# Substitutions in a minibinder against a DUF4262 domain-containing protein

The binder covers a mixed surface of its target, a DUF4262 domain-containing protein from Gammaproteobacteria: hydrophobic helix faces, strands with exposed backbone, and acidic loops. All structures and binding outcomes here are computed predictions, not assay results.

Target sequence: MFMESMPTGFVVPPAETQQDSLILEQIKKVGWYNLHIGQEDNQAAFSFSIGHFQQHNHPELILVGLPAEVANQLLNIAVVKIVGAKERLEPYKKYDDFTEGLAVAFIPVELDFYRDYLGYANWYYGGLPKPYPVLQMVWPDREGYFPWEAEFDTSFKQAQPLLGFGPNKP

Starting binder, an 80-residue minibinder: MSERRSRLIAWLAKMLVEFGFDPAEELVKEYLAGSSPADEDLQVLLEIVQGMKEQDEEQQSRNEEEIRERNRGEGRRRRR

The two are predicted to dock like this:
């Protein structure tokens, strides 16, 4: 269902605005772009990458519920791993080297969420025959529990909508 | 990946978290100045940090509402 690797002959879309052009130029120049959408009344802030699939056959990343400054730092650590170390981040694995003291984990993003969250990435990859892959970087509560764990502090639940299923599958 | 490259990657990630872009870039440049000009690992790290800095500077001048509209509106002409 999803693309497994970037096909040959992929053509980036034409720019229609100055913002489109800046994003395309940055991806061409360095291979990725991190986009941040601020919180609204009825939507948590979210941030996502564009370029990791094209350059490294790695899923793009999305963070939900964190301010842009924090999300940018986390996505930049991911760049060091993906681009610098050529690391493949695995779903459901806990990583303790993105922040001090607390782990993060990744879950696959379900197609149902692409339209509402990933518009610029959908535009960038619109020429692909199948959907590009995305992982959500999931952050834990203050005790280090993830939303799919029984000990999770439910006061954190509204702050981070999950765009997919945790490791225990519904 | 070599043990040296792995240590450099871990070191860069730590410097970015603790100190931010400018100190991390300066340290990579200092290491390059003391090494072979063809050190590919250090050159990759420098390019990564410089790309992050350029992006961060561009993001500070963005029109947030326009970006939000473009992100939502990529499918609006096709909704019906």
């Amino acid at each position: 269902m999803f693309m497994e690797s970037m096909p040959t002959g992929f053509v980036v879309p034409p720019a229609e605005t100055q913002q489109d052009s800046l994003i395309l130029e940055q991806i061409k120049k360095v291979g990725w772009y991190n986009l941040h959408i601020g919180q609204e009344d009825n939507q948590a802030a979210f941030s996502f990458s564009i370029g990791h699939f094209q350059q490294h056959n790695h899923p793009e990343l999305i963070l939900v519920g964190l301010p842009a400054e924090v999300a940018n730092q986390l996505l930049n650590i991911a760049v060091v791993k993906i681009v610098g170390a050529k690391e493949r981040l695995e779903p459901y694995k806990k990583y303790d080297d993105f922040t001090e003291g607390l782990a993060v984990a990744f879950i696959p993003v379900e197609l149902d969420f692409y339209r509402d969250y990933l518009g610029y990435a959908n535009w960038y990859y619109g020429g692909l025959p199948k959907p590009y892959p995305v992982l959500q970087m999931v952050w834990p509560d203050r005790e280090g529990y993830f939303p799919w764990e029984a000990e999770f502090d439910t006061s954190f639940k509204q702050a981070q909508p999950l765009l997919g299923f945790g490791p225990n599958k519904p | 990946m070599s043990e040296r490259r792995s240590r450099l990657i871990a070191w860069l990630a730590k410097m970015l978290v603790e100190f931010g872009f400018d100190p991390a870039e300066e340290l990579v440049k200092e290491y390059l100045a003391g090494s072979s000009p063809a050190d590919e690992d250090l050159q990759v790290l420098l390019e990564i940090v410089q790309g992050m800095k350029e992006q961060d500077e561009e993001q500070q001048s963005r029109n947030e509402e326009e970006i939000r509209e473009r992100n939502r509106g990529e499918g609006r002409r096709r909704r019906r």

Each candidate modifies the current lead, the best design so far, and is compared with it.

## Q59H

With Q59H in helix 3, the model finds binding about as likely as before. Histidine keeps glutamine's hydrogen bond to the backbone of target Asn34 and packs on Tyr33, while binder Arg62 loses that tyrosine. The starting design remains the lead.

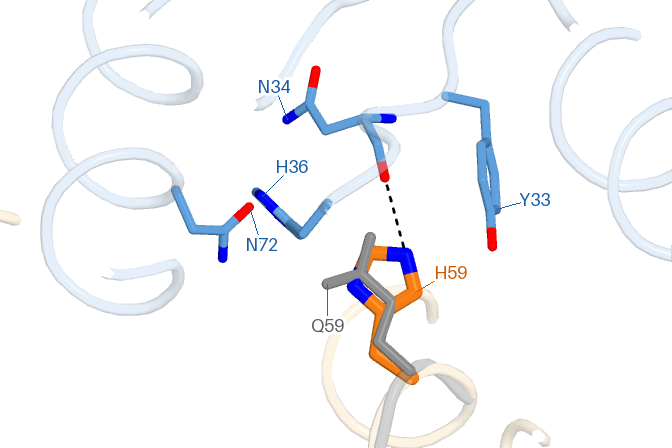
Q59H near target Tyr33 and Asn34, with the old side chain gray, the new one orange and target residues blue. Each close-up shows one of several predicted models, with close polar atoms joined by dashes; the discussion ignores those that don't recur across predictions.

## F21L

F21L, in helix 2, makes binding more likely by the model and becomes the current lead. Phenylalanine only grazes target Asn76, and leucine has no lasting contact. The benefit may be indirect: binder Val17 now meets target Thr99, and binder Asp56 hydrogen-bonds to target Asn72.

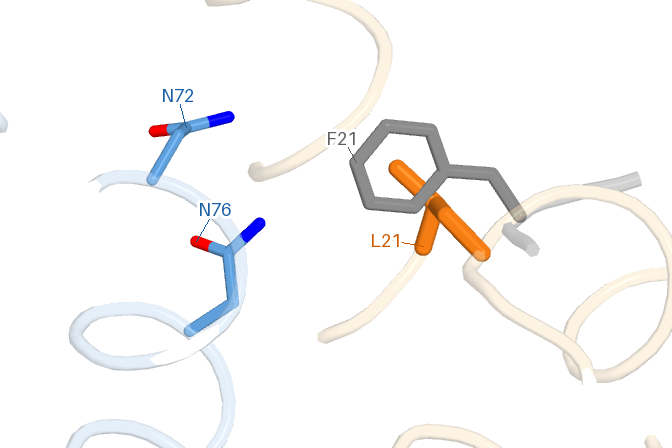
F21L with target Asn72 and Asn76.

## E74P, R76E and R77L

The loop substitutions E74P, R76E and R77L leave the predicted chance of binding much the same. Proline finds target Gln43, Asp116 and Tyr117, while the other two positions stay unengaged. None is kept.

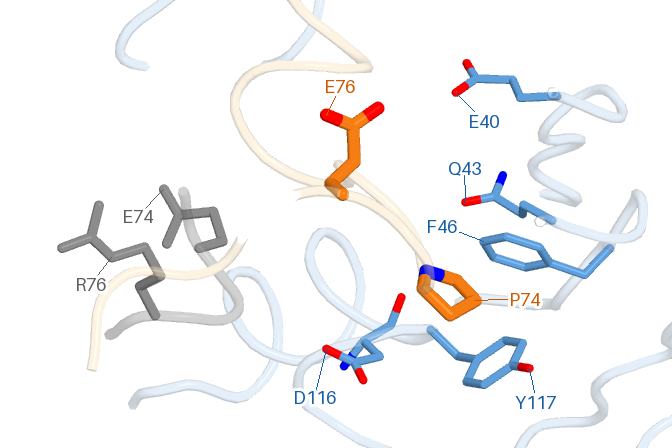
E74P and R76E near target Gln43, Asp116 and Tyr117, with the old binder laid onto the new pose.

## V17I

V17I, in helix 1, is neutral by the model and is not adopted. Isoleucine covers target Ile77, Phe98 and Thr99 as valine does, and its extra carbon reaches Glu100 without evident benefit.

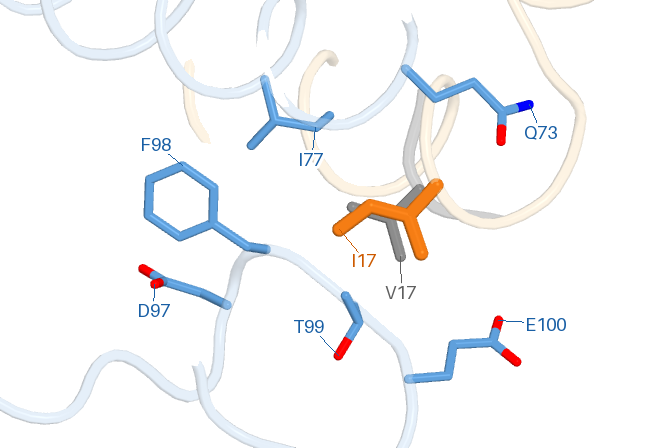
V17I beside target Ile77, Phe98, Thr99 and Glu100.

## D56Q, Q60R and R62F

Combining D56Q, Q60R and R62F gives a new lead, more likely to bind by the model. In the loop after helix 3, a loosely touching arginine gives way to a ring packed on target Gln19, Leu22, Ile23 and Tyr33. Covering this largely hydrophobic patch plausibly helps, though the effect is not isolated. Binder Gln56 retains the bond to target Asn72, and position 60 stays uninvolved.

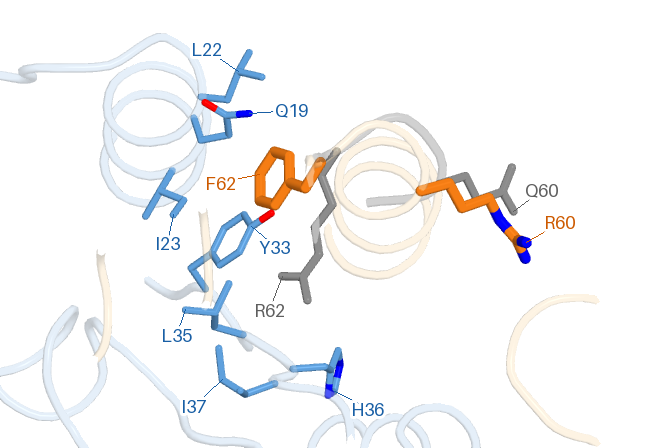
R62F and Q60R with target Gln19, Leu22, Ile23 and Tyr33.

## M52Y, I67T and R76F

The model rates M52Y, I67T and R76F together far less likely to bind, so they are dropped. In helix 3, tyrosine keeps target Asn76 but loses methionine's contact with Val79. In helix 4, threonine trades packing on target Gln19 and Tyr120 for a hydrogen bond to Gln19. The phenylalanine reaches target Trp123, apparently without making up for the lost packing.

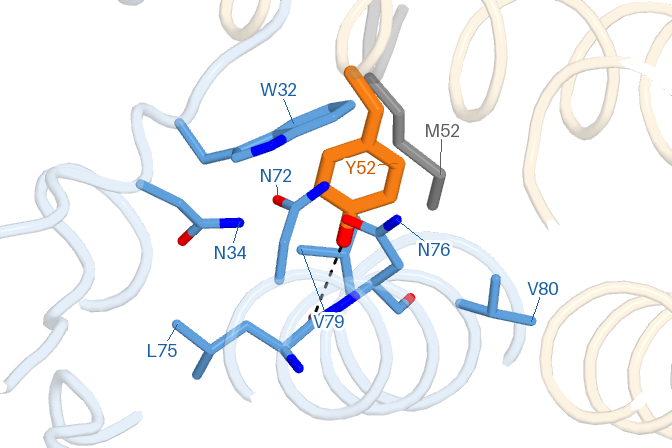
M52Y beside target Asn76 and Val79.

## Q59V, R70S and N71V

A candidate with Q59V, R70S and N71V is far less likely to bind by the model and is discarded. Binder position 59 loses its bonds to the backbone of target Asn34 and His36. In helix 4, serine gives up arginine's salt bridges to target Glu16 and Asp20, and valine loses asparagine's backbone bonds to target Tyr117, Gly119 and Tyr120. The pose shifts, perhaps because valine's side chain cannot hydrogen-bond at either site.

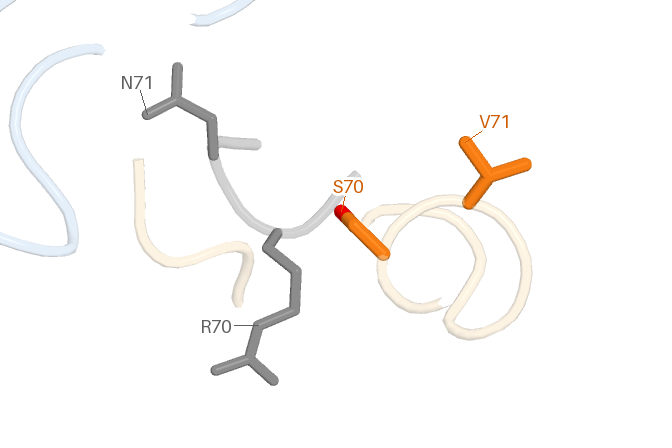
N71V and R70S, with the old binder laid onto the new pose and no target residue close enough to draw.

## R70H, R72F and R76Y

For R70H, R72F and R76Y, modelled binding is about as likely, and the lead stands. Histidine hydrogen-bonds to target Asp20 and Tyr120, phenylalanine swaps a Glu40 salt bridge for packing on target Ile37, Gln43 and Phe46, and tyrosine stays free. The salt bridges seem replaceable.

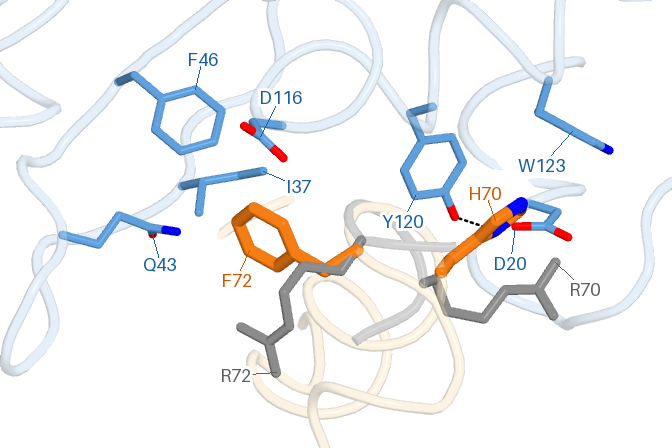
R70H and R72F with target Asp20, Ile37, Phe46 and Tyr120.

## L16Y, Q59F and R72N

Binding becomes far less likely, by the model, with L16Y, Q59F and R72N, and none is retained. The helix 1 tyrosine gains packing and a hydrogen bond at target Asn76. However, phenylalanine touches target His36 without glutamine's backbone bonds, and asparagine forfeits the salt bridge to target Glu40. These losses may outweigh the added contact.

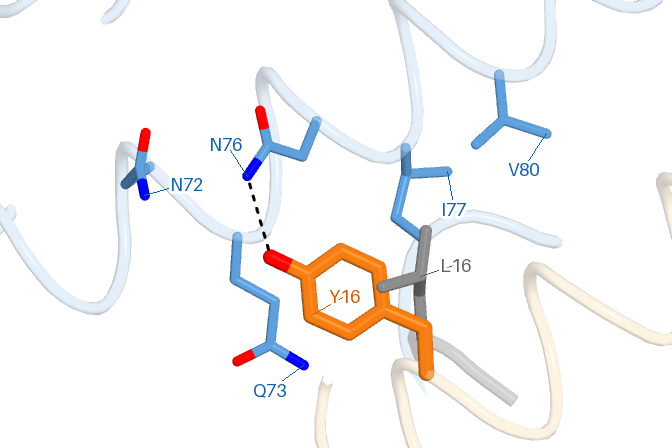
L16Y against target Gln73, Asn76 and Ile77.

## Y31F, E57R and F62R

Y31F, E57R and F62R lower the predicted likelihood of binding and are set aside. Binder positions 31 and 57 make no stable target contact either way. The restored arginine merely brushes target Gln19 and Tyr33 and leaves Leu22 and Ile23, strengthening the case for phenylalanine here.

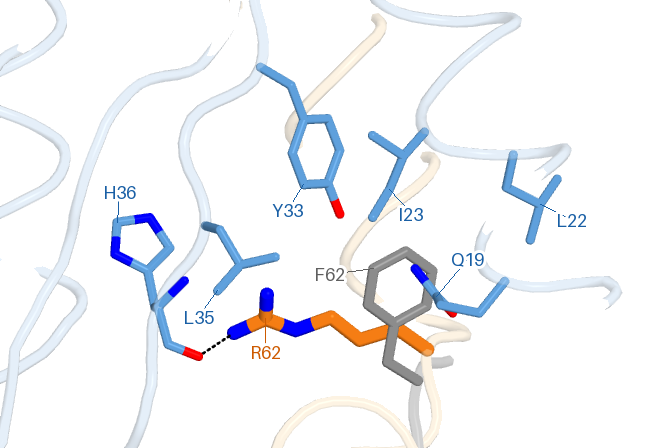
F62R near target Gln19, Leu22, Ile23 and Tyr33.

## Q59F, E66T and R68F

With Q59F, E66T and R68F, the binder is less likely to bind by the model, and the lead is unchanged. Phe59 packs on target His36, Ala68, Glu69 and Asn72 but lacks the backbone bonds. In helix 4, threonine loses the hydrogen bond to target Gln19, and Phe68 loses those to the target's Gly38 backbone and Glu40. Packing seems a poor exchange for these polar links.

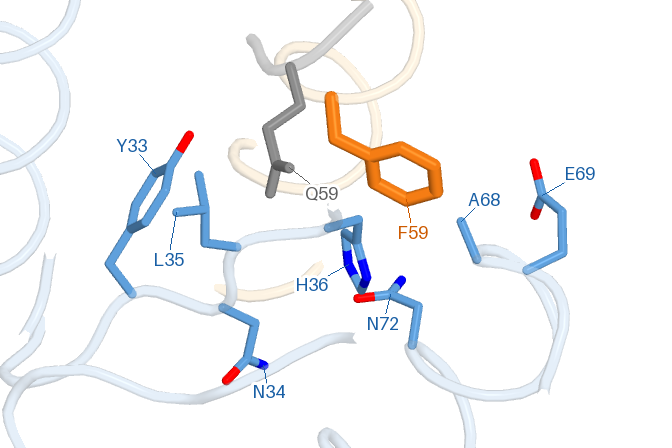
Q59F among target His36, Ala68, Glu69 and Asn72.

## I67K, R70Y and R76E

The model sees little change from I67K, R70Y and R76E, which are not carried forward. Lysine moves from target Gln19 and Tyr120 to Leu35 and Ile37, bonding to the His36 backbone. Tyrosine loses arginine's salt bridges but still packs on target Thr17 and Tyr120. Binder position 76 remains detached.

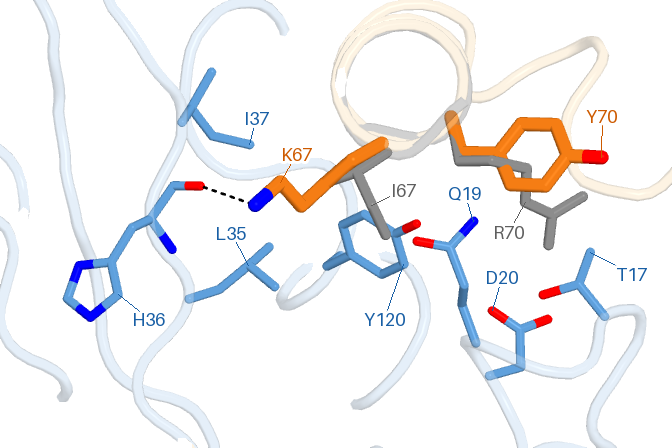
I67K and R70Y with target Thr17, Leu35, His36 and Tyr120.

## Q55N, E58I and Q59N

Q55N, E58I and Q59N, all in helix 3, raise the modelled likelihood of binding and form the new lead. Both shorter amides keep a bond to the backbone of target Asn34, and Asn59 also bonds to Tyr33. Isoleucine extends glutamate's contact with target Leu22 to Gln26 and Tyr33. The helix may sit more snugly, though no single substitution can be credited.

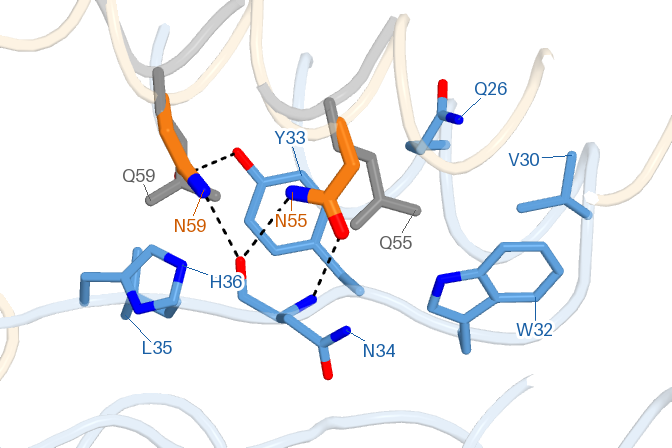
Q55N and Q59N beside target Tyr33 and Asn34.

## L12V, V17I and R70I

By the model, L12V, V17I and R70I make binding less likely, so the lead holds. The shorter helix 1 valine hardly reaches target Val80. Ile70 packs on target Gln19, Ile23 and Tyr120 but offers the nearby acids no polar partner. Since V17I alone was neutral earlier, these two are the likelier causes.

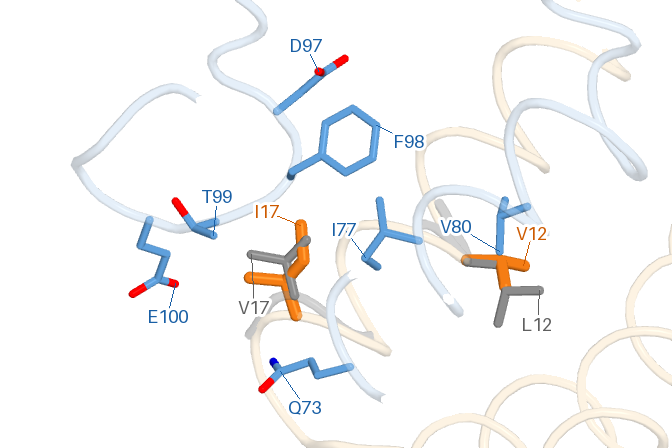
V17I and L12V with target Ile77, Val80 and Phe98.

## V17R, N55Q and N59R

The candidate carrying V17R, N55Q and N59R is predicted less likely to bind and is not kept. Arg17 adds a salt bridge to target Glu100, and Gln55 regains target Gln26 and Trp32. Arg59, though, abandons target Tyr33 and the Asn34 backbone for His36, a plausible cost given the other variants there.

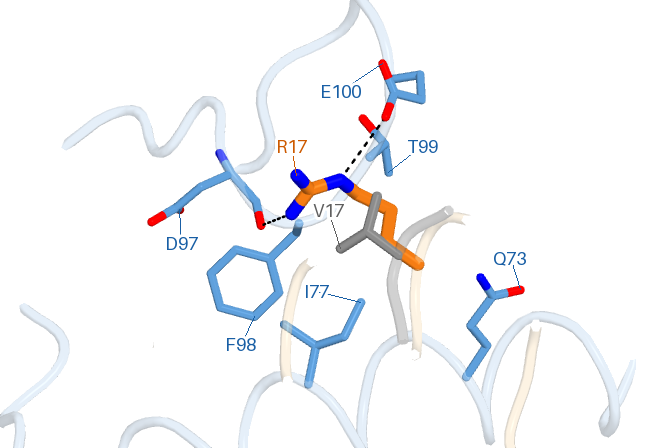
V17R near target Asp97, Phe98 and Glu100.

## V17L, M52H and I67L

V17L, M52H and I67L leave the binder far less likely to bind, by the model, and are dropped. Leu17 loses target Phe98, and Leu67 trades target Gln19 for Ile37. Histidine keeps methionine's partners and adds hydrogen bonds to target Asn76. These contacts do not readily explain so large a decline.

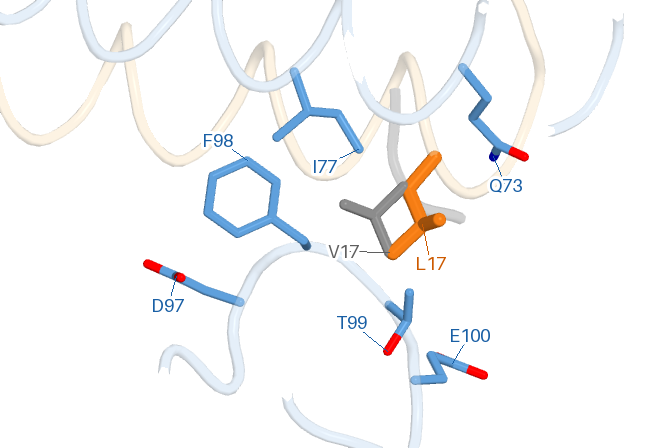
V17L beside target Ile77, Phe98 and Thr99.

## L12F, F62M and N71H

The model judges L12F, F62M and N71H far less likely to bind than the lead, which stays. Phe12 still touches target Val80, and Met62 exchanges target Leu35 for Tyr33. Histidine bonds to the backbone of target Asp116 instead of Tyr117, Gly119 and Tyr120, suggesting that it cannot reproduce asparagine's fit.

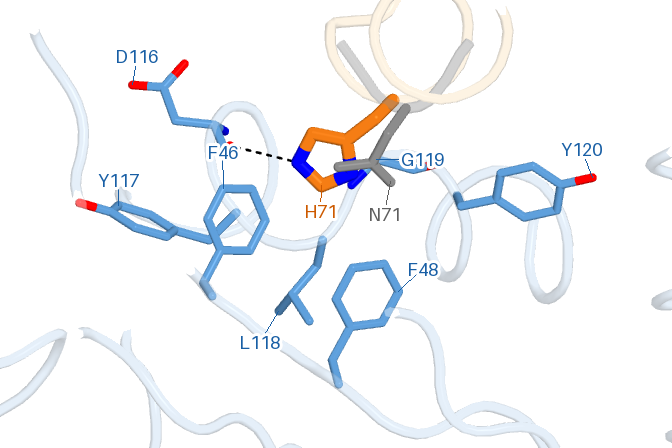
N71H with target Asp116, Tyr117, Gly119 and Tyr120.

## What this target wants

The best design carries F21L, Q55N, D56Q, E58I, Q59N, Q60R and R62F, and by the model is far more likely to bind than the start.

Final binder: MSERRSRLIAWLAKMLVEFGLDPAEELVKEYLAGSSPADEDLQVLLEIVQGMKENQEINRSFNEEEIRERNRGEGRRRRR

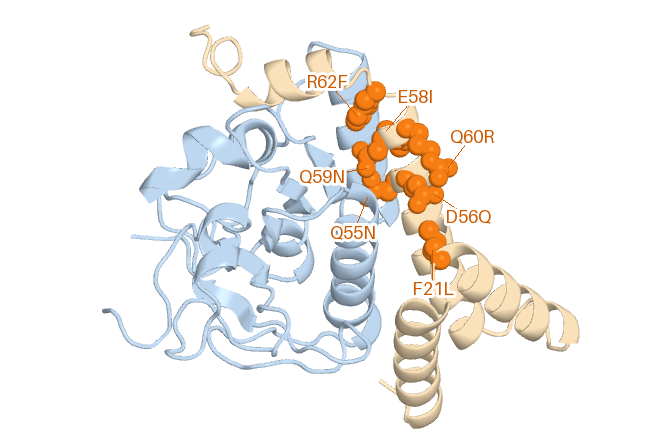
The final complex, with target pale blue, binder pale orange and side chains that differ from the start as orange spheres.

The predictions favor compact amides facing exposed target backbone: binder Asn55 and Asn59 at target Asn34, and binder Asn71 at target Tyr117, Gly119 and Tyr120. They also favor hydrophobic cover, with binder Ile58 and Phe62 over target Leu22, Ile23, Tyr33 and Leu35. Binder Leu12, Val17 and Met52 are best kept against the target helix bearing Ile77, Val79 and Val80, and binder Gln56 bonded to target Asn72.

Binder positions 70 and 72 tolerate rings in place of arginine, and extra contacts from the terminal loop bring no clear predicted gain. Most evidence comes from combined substitutions, but it argues against rings at binder position 52, arginine at 62, replacing Asn71, and any side chain at 59 that gives up the bond to the target's backbone.